# Side-chain substitutions in a minibinder against a DUF1638 protein

This site on a DUF1638 domain-containing protein from Pseudomonadota mixes leucine, methionine and aromatic side chains with histidines and charged groups. A binder has to cover the greasy surface while leaving the polar groups beside it access to water or a suitable partner. All structures and outcomes here are computed from models of the interface, not measured.

Target sequence: MNKTDQILLIACGALAREILALKAANGWDHLHLHCLPANLHHYPDKITPAVEKMVAERRDEFADIFVVYADCGTGGMLQAACDRMGIRMIEGPHCYSFFEGNDTFAALDEMTAFYLTDFSVRQFDAFIWKPLGLDRHPELRDMYFGNYEKLVYQAQLDDPALTKKAKACADKLRLPFERRLTGYGDLSKAISNN

Starting binder, 84 residues: GKGEKVKVKLIEDIKNKTVIVTAAYPKEVSELEVIKSILKATKKELRRIKKEYGRFKILVKVMGEDKNPEDIKEMVQRVLINLY

Co-folded model of the target and the binder:
Amino acid sequence: MNKTDQILLIACGALAREILALKAANGWDHLHLHCLPANLHHYPDKITPAVEKMVAERRDEFADIFVVYADCGTGGMLQAACDRMGIRMIEGPHCYSFFEGNDTFAALDEMTAFYLTDFSVRQFDAFIWKPLGLDRHPELRDMYFGNYEKLVYQAQLDDPALTKKAKACADKLRLPFERRLTGYGDLSKAISNN
Amino acid sequence: GKGEKVKVKLIEDIKNKTVIVTAAYPKEVSELEVIKSILKATKKELRRIKKEYGRFKILVKVMGEDKNPEDIKEMVQRVLINLY
Repeated sequence: MNKTDQILLIACGALAREILALKAANGWDHLHLHCLPANLHHYPDKITPAVEKMVAERRDEFADIFVVYADCGTGGMLQAACDRMGIRMIEGPHCYSFFEGNDTFAALDEMTAFYLTDFSVRQFDAFIWKPLGLDRHPELRDMYFGNYEKLVYQAQLDDPALTKKAKACADKLRLPFERRLTGYGDLSKAISNN
Repeated sequence: GKGEKVKVKLIEDIKNKTVIVTAAYPKEVSELEVIKSILKATKKELRRIKKEYGRFKILVKVMGEDKNPEDIKEMVQRVLINLY
């Protein structure tokens, strides 16, 4: 097998399950997935240097590199870095946009919705509850979420156990619950262009 | 001073897509009170900035006399990034 035909996907760990499922379902054996830690979402200024480092370390091993990261709070810095390196990057402001479909998400304009995905449902305590300090100061919950109108669970999988857990998350945040079975949205299309 | 107040200031650096939130508080103001004060003082402006300019980097600076102002800085910064 000639490594010059392989494409490296540099992705957020929060998308790992979905990318691997798409690879398996489509037989995309030419795509090699490498995930950066999902907790970089909490440190947006560390995202761009981490991607640059991975590119520098791995570029010579692959025919091409595709970056599967939304902007993730980098303020456009990740896109600018990818442009400088001559590397393509998935389009979209954040993962919720991919799963809903970028055009659909923009048209919804849901400024008062709080979004969860399969990943953030599975990791609710580690990625939502604790980072907001609600394990230490639960009385802050209504200050954080009192002006949200609803929690929207974007379900990649039609999994009753995940849906039940997502509803429990909404109850814990005291938000009305809405579920949307999105599947993978634009993520599949974006990766298939490699 | 009496009536323990957290002084909160928000500075927009549009050129660098950054919002700097500073908080100064007297000794013995609780972590919870610092967080509440910052959230109340910044909510309206951060929502306006997000609506008008999209996503910004949020940097928090705390000037407290507590033994670990870095913990408060890190928690508040993470909270604001997750909220906006």

The binder meets the target mainly through helices 1 and 2. Each mutant carries one substitution and is compared with the reference, the best design so far, which at first is the starting binder.

## 1. Arg55Tyr

Arg55Tyr ranks level with the reference and is not kept. Arginine in this binder loop only grazes target Asp71, Cys72, Gly73, Pro93 and His94. Tyrosine settles more closely against Asp71, Pro93 and His94, but any benefit may be offset by losing a positive charge near the aspartate.

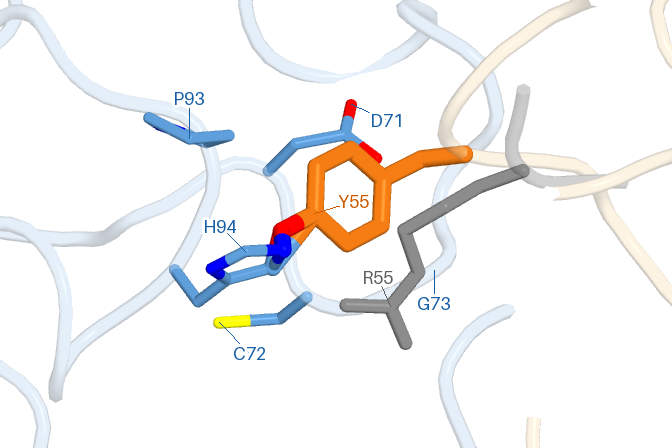
Arg55Tyr, with the old side chain in gray, the new one in orange, and target Asp71, Cys72, Gly73, Pro93 and His94 in blue. Each close-up shows one of several predicted models, with close polar atoms joined by dashes; the text goes by what most predictions agree on, which may be fewer bonds.

## 2. Ile81Tyr

Ile81Tyr leaves predicted binding about the same, so isoleucine stays. Either side chain on helix 2 rests against target Pro44. Aromatic rings often pair well with proline, but here the larger residue finds no additional partner.

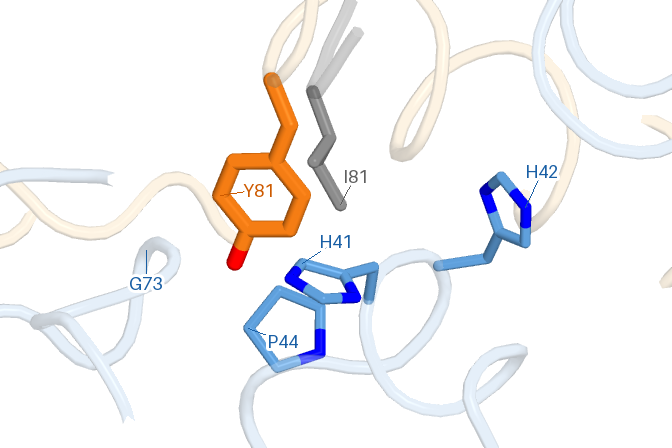
Ile81Tyr beside target His41, His42, Pro44 and Gly73.

## 3. Arg78Tyr

Arg78Tyr is predicted to boost binding, and this mutant becomes the reference. Arginine on helix 2 touches target His42 and Pro131 and hydrogen bonds to Tyr43, whereas tyrosine lies against His42, Ile128 and Leu132. An uncharged side chain plausibly suits this largely nonpolar patch better.

Changes nearby may contribute. Binder Leu83 gains contact with target Phe114 and Phe145 and a backbone hydrogen bond to Tyr148, although binder Val79 loses touch with target Leu132.

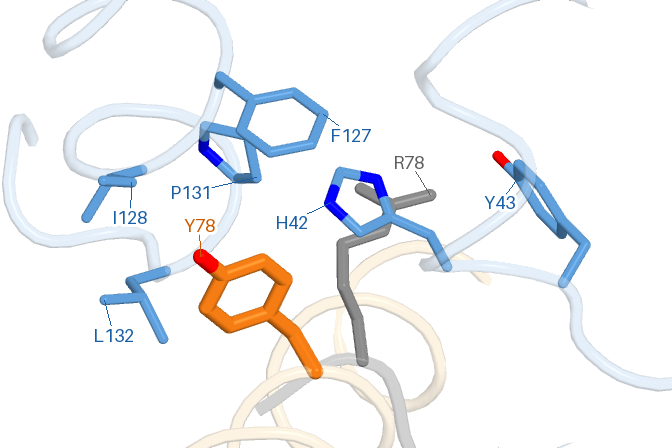
Arg78Tyr among target His42, Tyr43, Phe127, Ile128, Pro131 and Leu132.

## 4. Lys40Arg

Lys40Arg scores on a par with the reference and is set aside. Both residues lean on target Met143 from helix 1. The exchange preserves a positive charge and a long aliphatic stem, so the methionine probably meets much the same surface.

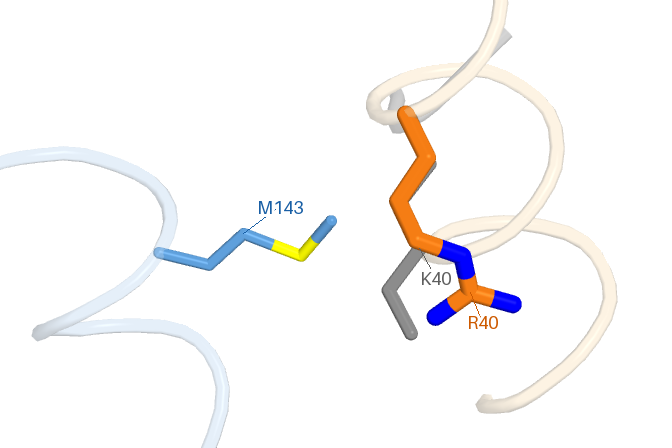
Lys40Arg next to target Met143.

## 5. Arg55Lys

With Arg55Lys the ranking hardly moves, and arginine remains. In the current reference, this loop arginine lies against target Asp71 and forms a salt bridge with it. Lysine touches target Asp71 and Gly75 without the bridge, which suggests that the design depends little on that ion pair.

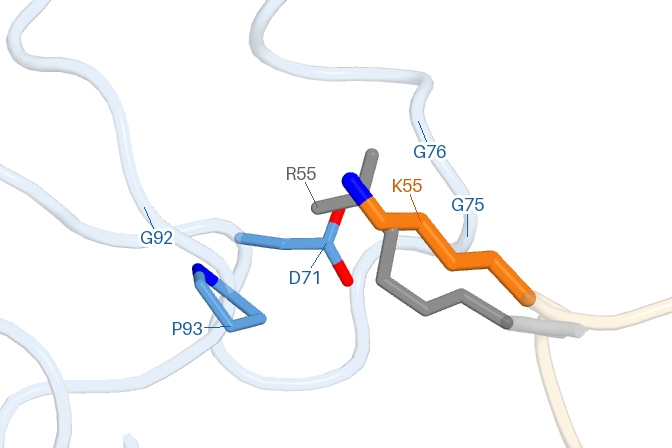
Arg55Lys near target Asp71, Gly75, Gly76, Gly92 and Pro93.

## 6. Lys57Gly

Lys57Gly performs much like the reference in silico and is not carried forward. Lysine on strand 3 contacts target Asp45 and Thr74, while glycine only skims Gly73, Thr74 and Gly75. Since the entire side chain can go at no clear cost, lysine seems to offer little net benefit here.

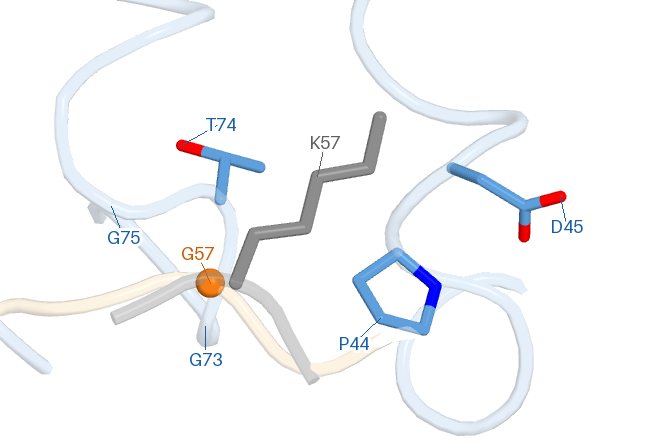
Lys57Gly with target Pro44, Asp45, Gly73, Thr74 and Gly75.

## 7. Ile35Arg

Ile35Arg ranks far worse than the reference and is dropped. Isoleucine on helix 1 makes a hydrophobic contact with target Leu140. The mutant cannot be placed reliably on the target, so its contacts are unknown. A likely explanation is that a long, charged side chain is costly to bury where a compact hydrocarbon meets leucine.

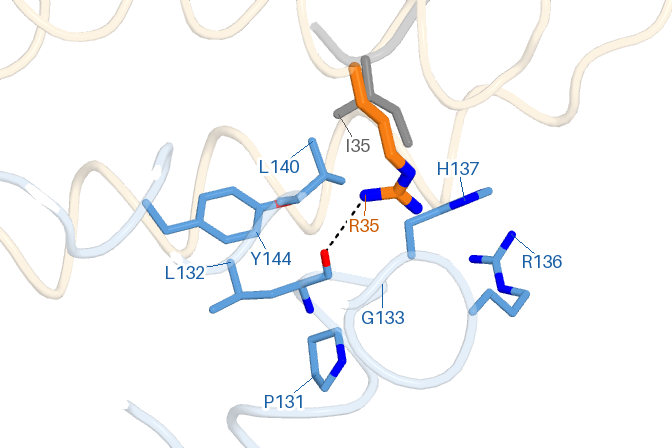
Ile35Arg with target Leu132, Arg136, His137, Leu140 and Tyr144 among the residues drawn.

## 8. Val79Thr

Val79Thr is predicted to diminish binding, so the reference stands. Valine on helix 2 touches target Tyr144, and threonine touches both Tyr144 and Leu132. Elsewhere, binder Tyr78 picks up target Pro131, while binder Leu83 loses its packing against target Tyr148. Threonine has nearly the shape of valine but replaces a methyl with a hydroxyl, which may be poorly satisfied in these hydrophobic surroundings.

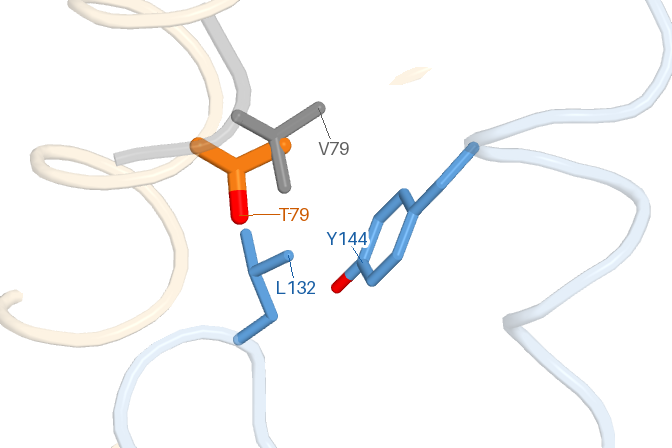
Val79Thr beside target Leu132 and Tyr144.

## 9. Asn82Asp

Asn82Asp scores below the reference and is discarded. Asparagine on helix 2 only brushes target Tyr148, and aspartate is similarly marginal against Phe114 and Tyr148. The neighboring binder Leu83, however, loses contact with target Phe114, Leu132 and Tyr144. New contacts from binder Tyr78 to target Pro131 and from binder Val79 to target Leu132 do not make up the difference. A negative charge beside this aromatic patch may unsettle the end of the helix.

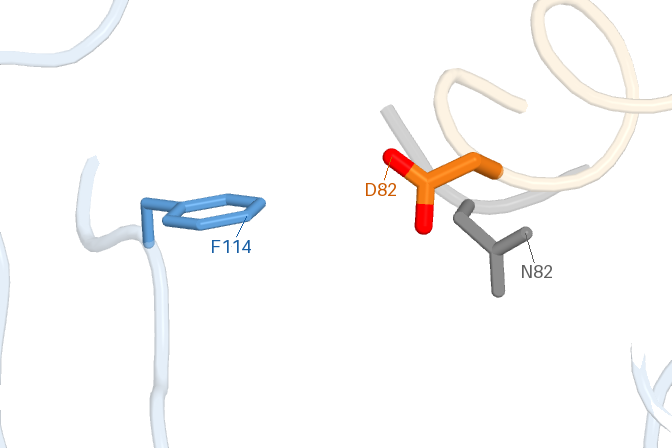
Asn82Asp next to target Phe114.

## 10. Tyr84Leu

Tyr84Leu makes no appreciable difference to predicted binding, and tyrosine is retained. At the binder's C terminus, tyrosine has only glancing contact with target Met143 and Tyr144, as leucine does with target Tyr148. Neither is closely engaged, which probably explains the tolerance.

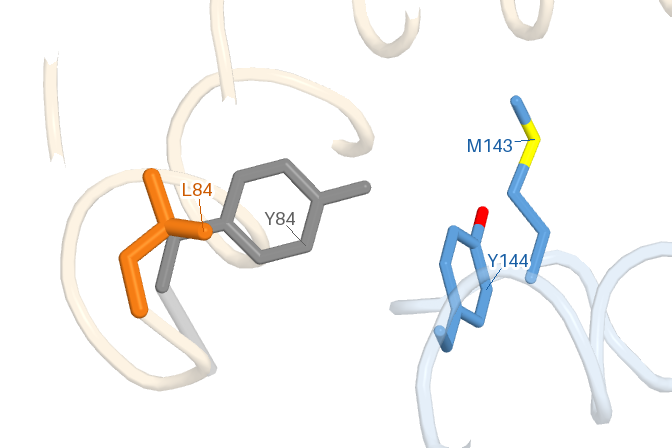
Tyr84Leu near target Met143 and Tyr144.

## 11. Met75Phe

Met75Phe underperforms the reference in silico and is not kept. Phenylalanine on helix 2 meets target Leu132 and Gly133 as methionine does, but the binder shifts on the target. Binder Tyr78 gains contact with target Tyr43 and Pro131, and binder Val79 with target Leu132.

On helix 1, binder Glu31 loses its salt bridge to target Arg136 and its hydrogen bond to His137, and binder Leu32 parts from target Glu139. The rigid ring seems to be accommodated at the expense of that helix.

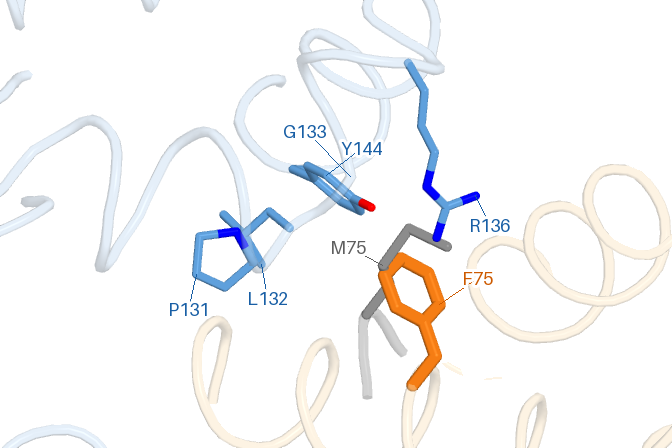
Met75Phe among target Pro131, Leu132, Gly133, Arg136 and Tyr144.

## 12. Lys57Met

Lys57Met scores above the reference and takes its place. Methionine keeps the contacts that lysine makes from strand 3 with target Asp45 and Thr74, and also reaches target Pro44 and Met77. Glycine removes the charge too, without benefit, so the gain more likely comes from the added nonpolar packing than from neutrality alone.

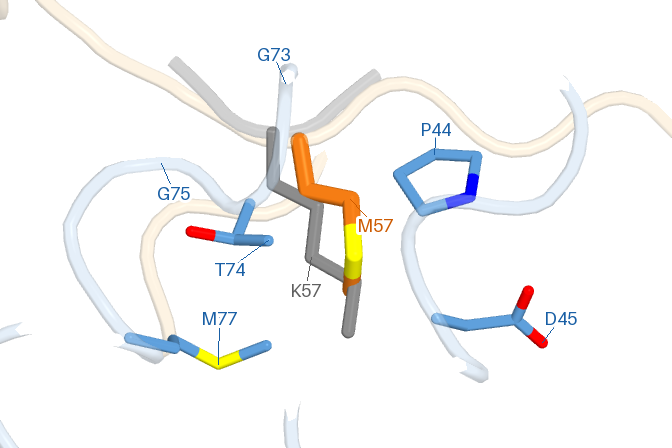
Lys57Met with target Pro44, Asp45, Gly73, Thr74, Gly75 and Met77.

## 13. Asp71Ala

Asp71Ala ranks alongside the reference and is not adopted. The binder's Asp71, on helix 2, forms a salt bridge with target Arg136, which alanine scarcely reaches. The attraction may do little more than repay the cost of drawing the charged groups out of water.

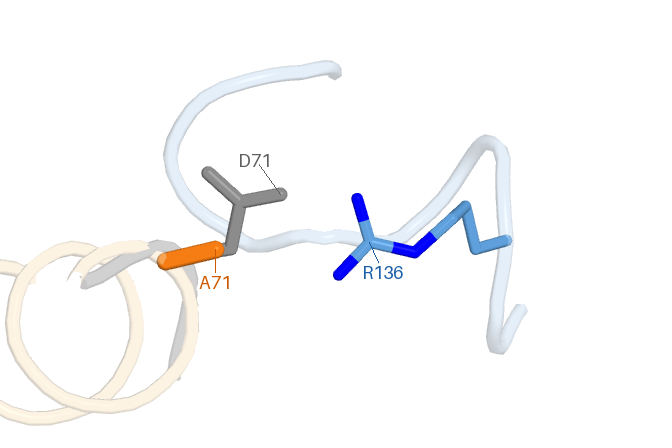
Binder Asp71Ala beside target Arg136.

## 14. Glu31Trp

Glu31Trp is predicted to diminish binding sharply, and glutamate stays. From helix 1, glutamate forms a salt bridge with target Arg136 and both touches and hydrogen bonds to His137. Tryptophan still rests against His137 but makes neither polar interaction, and binder Leu32 loses contact with target Glu139.

This carboxylate appears to matter more than that of binder Asp71, although both pair with the same arginine. The bulk of tryptophan could also account for part of the loss.

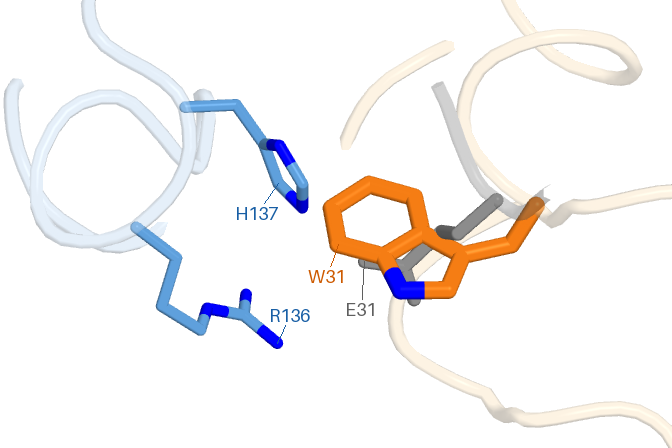
Glu31Trp next to target Arg136 and His137.

## 15. Val79Ala

Val79Ala outperforms the reference in silico and is carried forward. Alanine keeps the contact with target Tyr144, and the adjacent binder Tyr78 gains a hydrogen bond to the backbone of target Phe127. A smaller side chain may let helix 2 seat more comfortably. Alanine also favors helices more than the beta-branched valine and threonine do, and it brings no hydroxyl to bury.

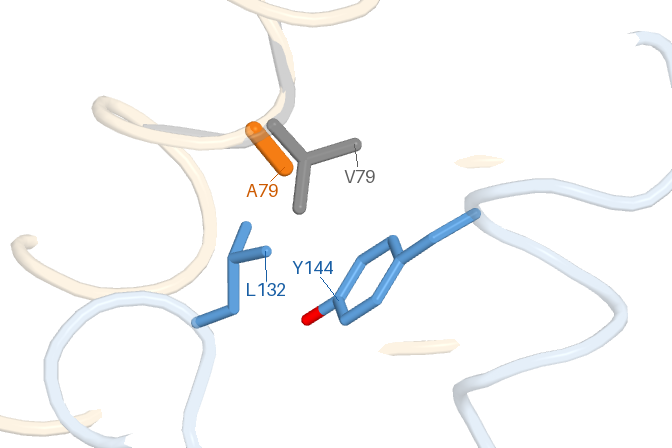
Val79Ala with target Leu132 and Tyr144.

## 16. Glu74Val

Glu74Val scores about even with the reference, which is unchanged. Glutamate on helix 2 lies against target Tyr43 and hydrogen bonds to it. Valine gives up that bond but touches both Tyr43 and His42, apparently trading a polar interaction for packing of similar worth.

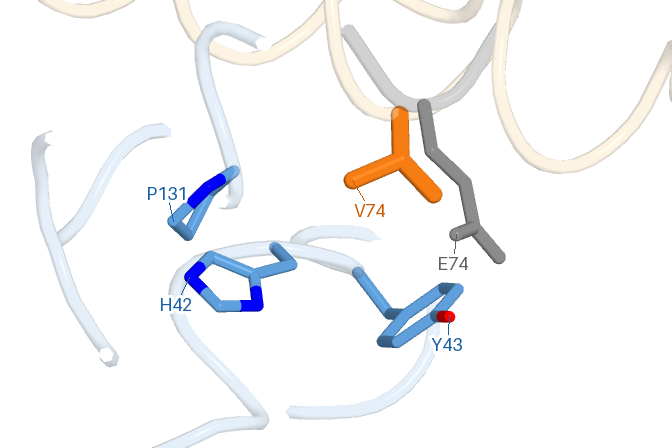
Glu74Val near target His42, Tyr43 and Pro131.

## 17. Lys40His

Predicted binding holds steady with Lys40His, and lysine is kept. Histidine sits against target Met143, just as lysine and arginine do from this helix 1 position. The contact seems to demand no particular shape or full positive charge.

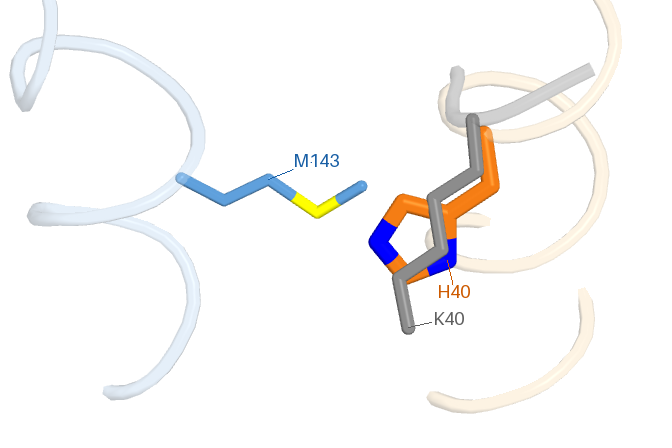
Lys40His beside target Met143.

## 18. Tyr78Leu

Tyr78Leu ranks about the same as the reference, so tyrosine remains. Leucine preserves the contacts with target His42, Pro131 and Leu132 but cannot hydrogen bond to the Phe127 backbone. Also lost are the contacts of binder Met57 with target Met77 and binder Leu83 with target Phe114, along with the salt bridge from binder Asp71 to target Arg136. The tolerance suggests that nonpolar coverage matters more at position 78 than the ring or its hydroxyl.

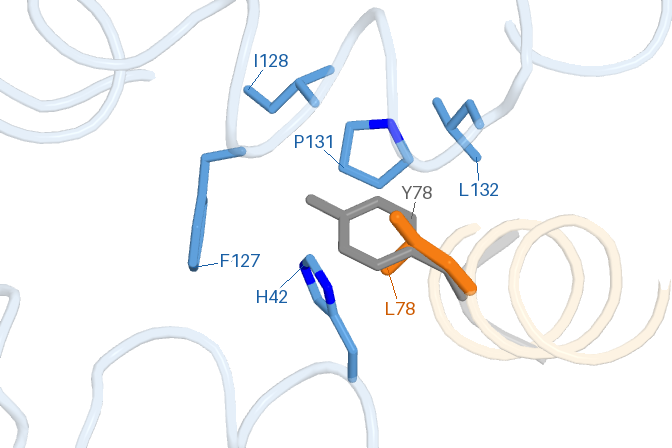
Tyr78Leu among target His42, Phe127, Ile128, Pro131 and Leu132.

## The resulting design

The best design overall is mutant 15, which combines Lys57Met, Arg78Tyr and Val79Ala. It ranks far better than the starting binder, and its interface is predicted with confidence.

Final sequence: GKGEKVKVKLIEDIKNKTVIVTAAYPKEVSELEVIKSILKATKKELRRIKKEYGRFMILVKVMGEDKNPEDIKEMVQYALINLY

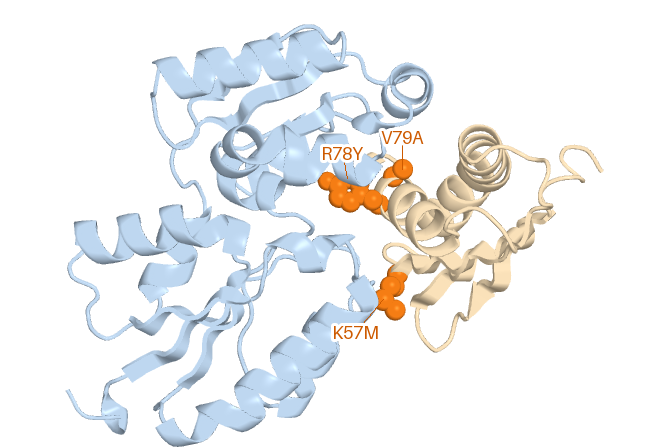
The whole final complex, with the target in pale blue, the binder in pale orange and the side chains that differ from the start as orange spheres.

## What this target wants from a binder

The predictions favor uncharged side chains of the appropriate size along helix 2. That means tyrosine or leucine at position 78 against target His42, Pro131 and Leu132, a small alanine at 79 against target Tyr144, and a flexible methionine at 75. Binder Leu83 sits among the target's aromatic residues and looks important, though it is never substituted. On strand 3, methionine at 57 is favored, probably for its reach to target Pro44 and Met77.

On helix 1, the models favor keeping hydrophobic Ile35 against target Leu140, and the carboxylate of binder Glu31 against target Arg136 and His137. Binder positions 40, 55, 71, 74, 81 and 84 tolerate the substitutions tried, even where a salt bridge or hydrogen bond disappears.

The changes most strongly disfavored are arginine at binder position 35 and tryptophan at 31. The predictions also argue against a rigid aromatic ring at 75, a polar branched side chain at 79 and a negative charge at 82.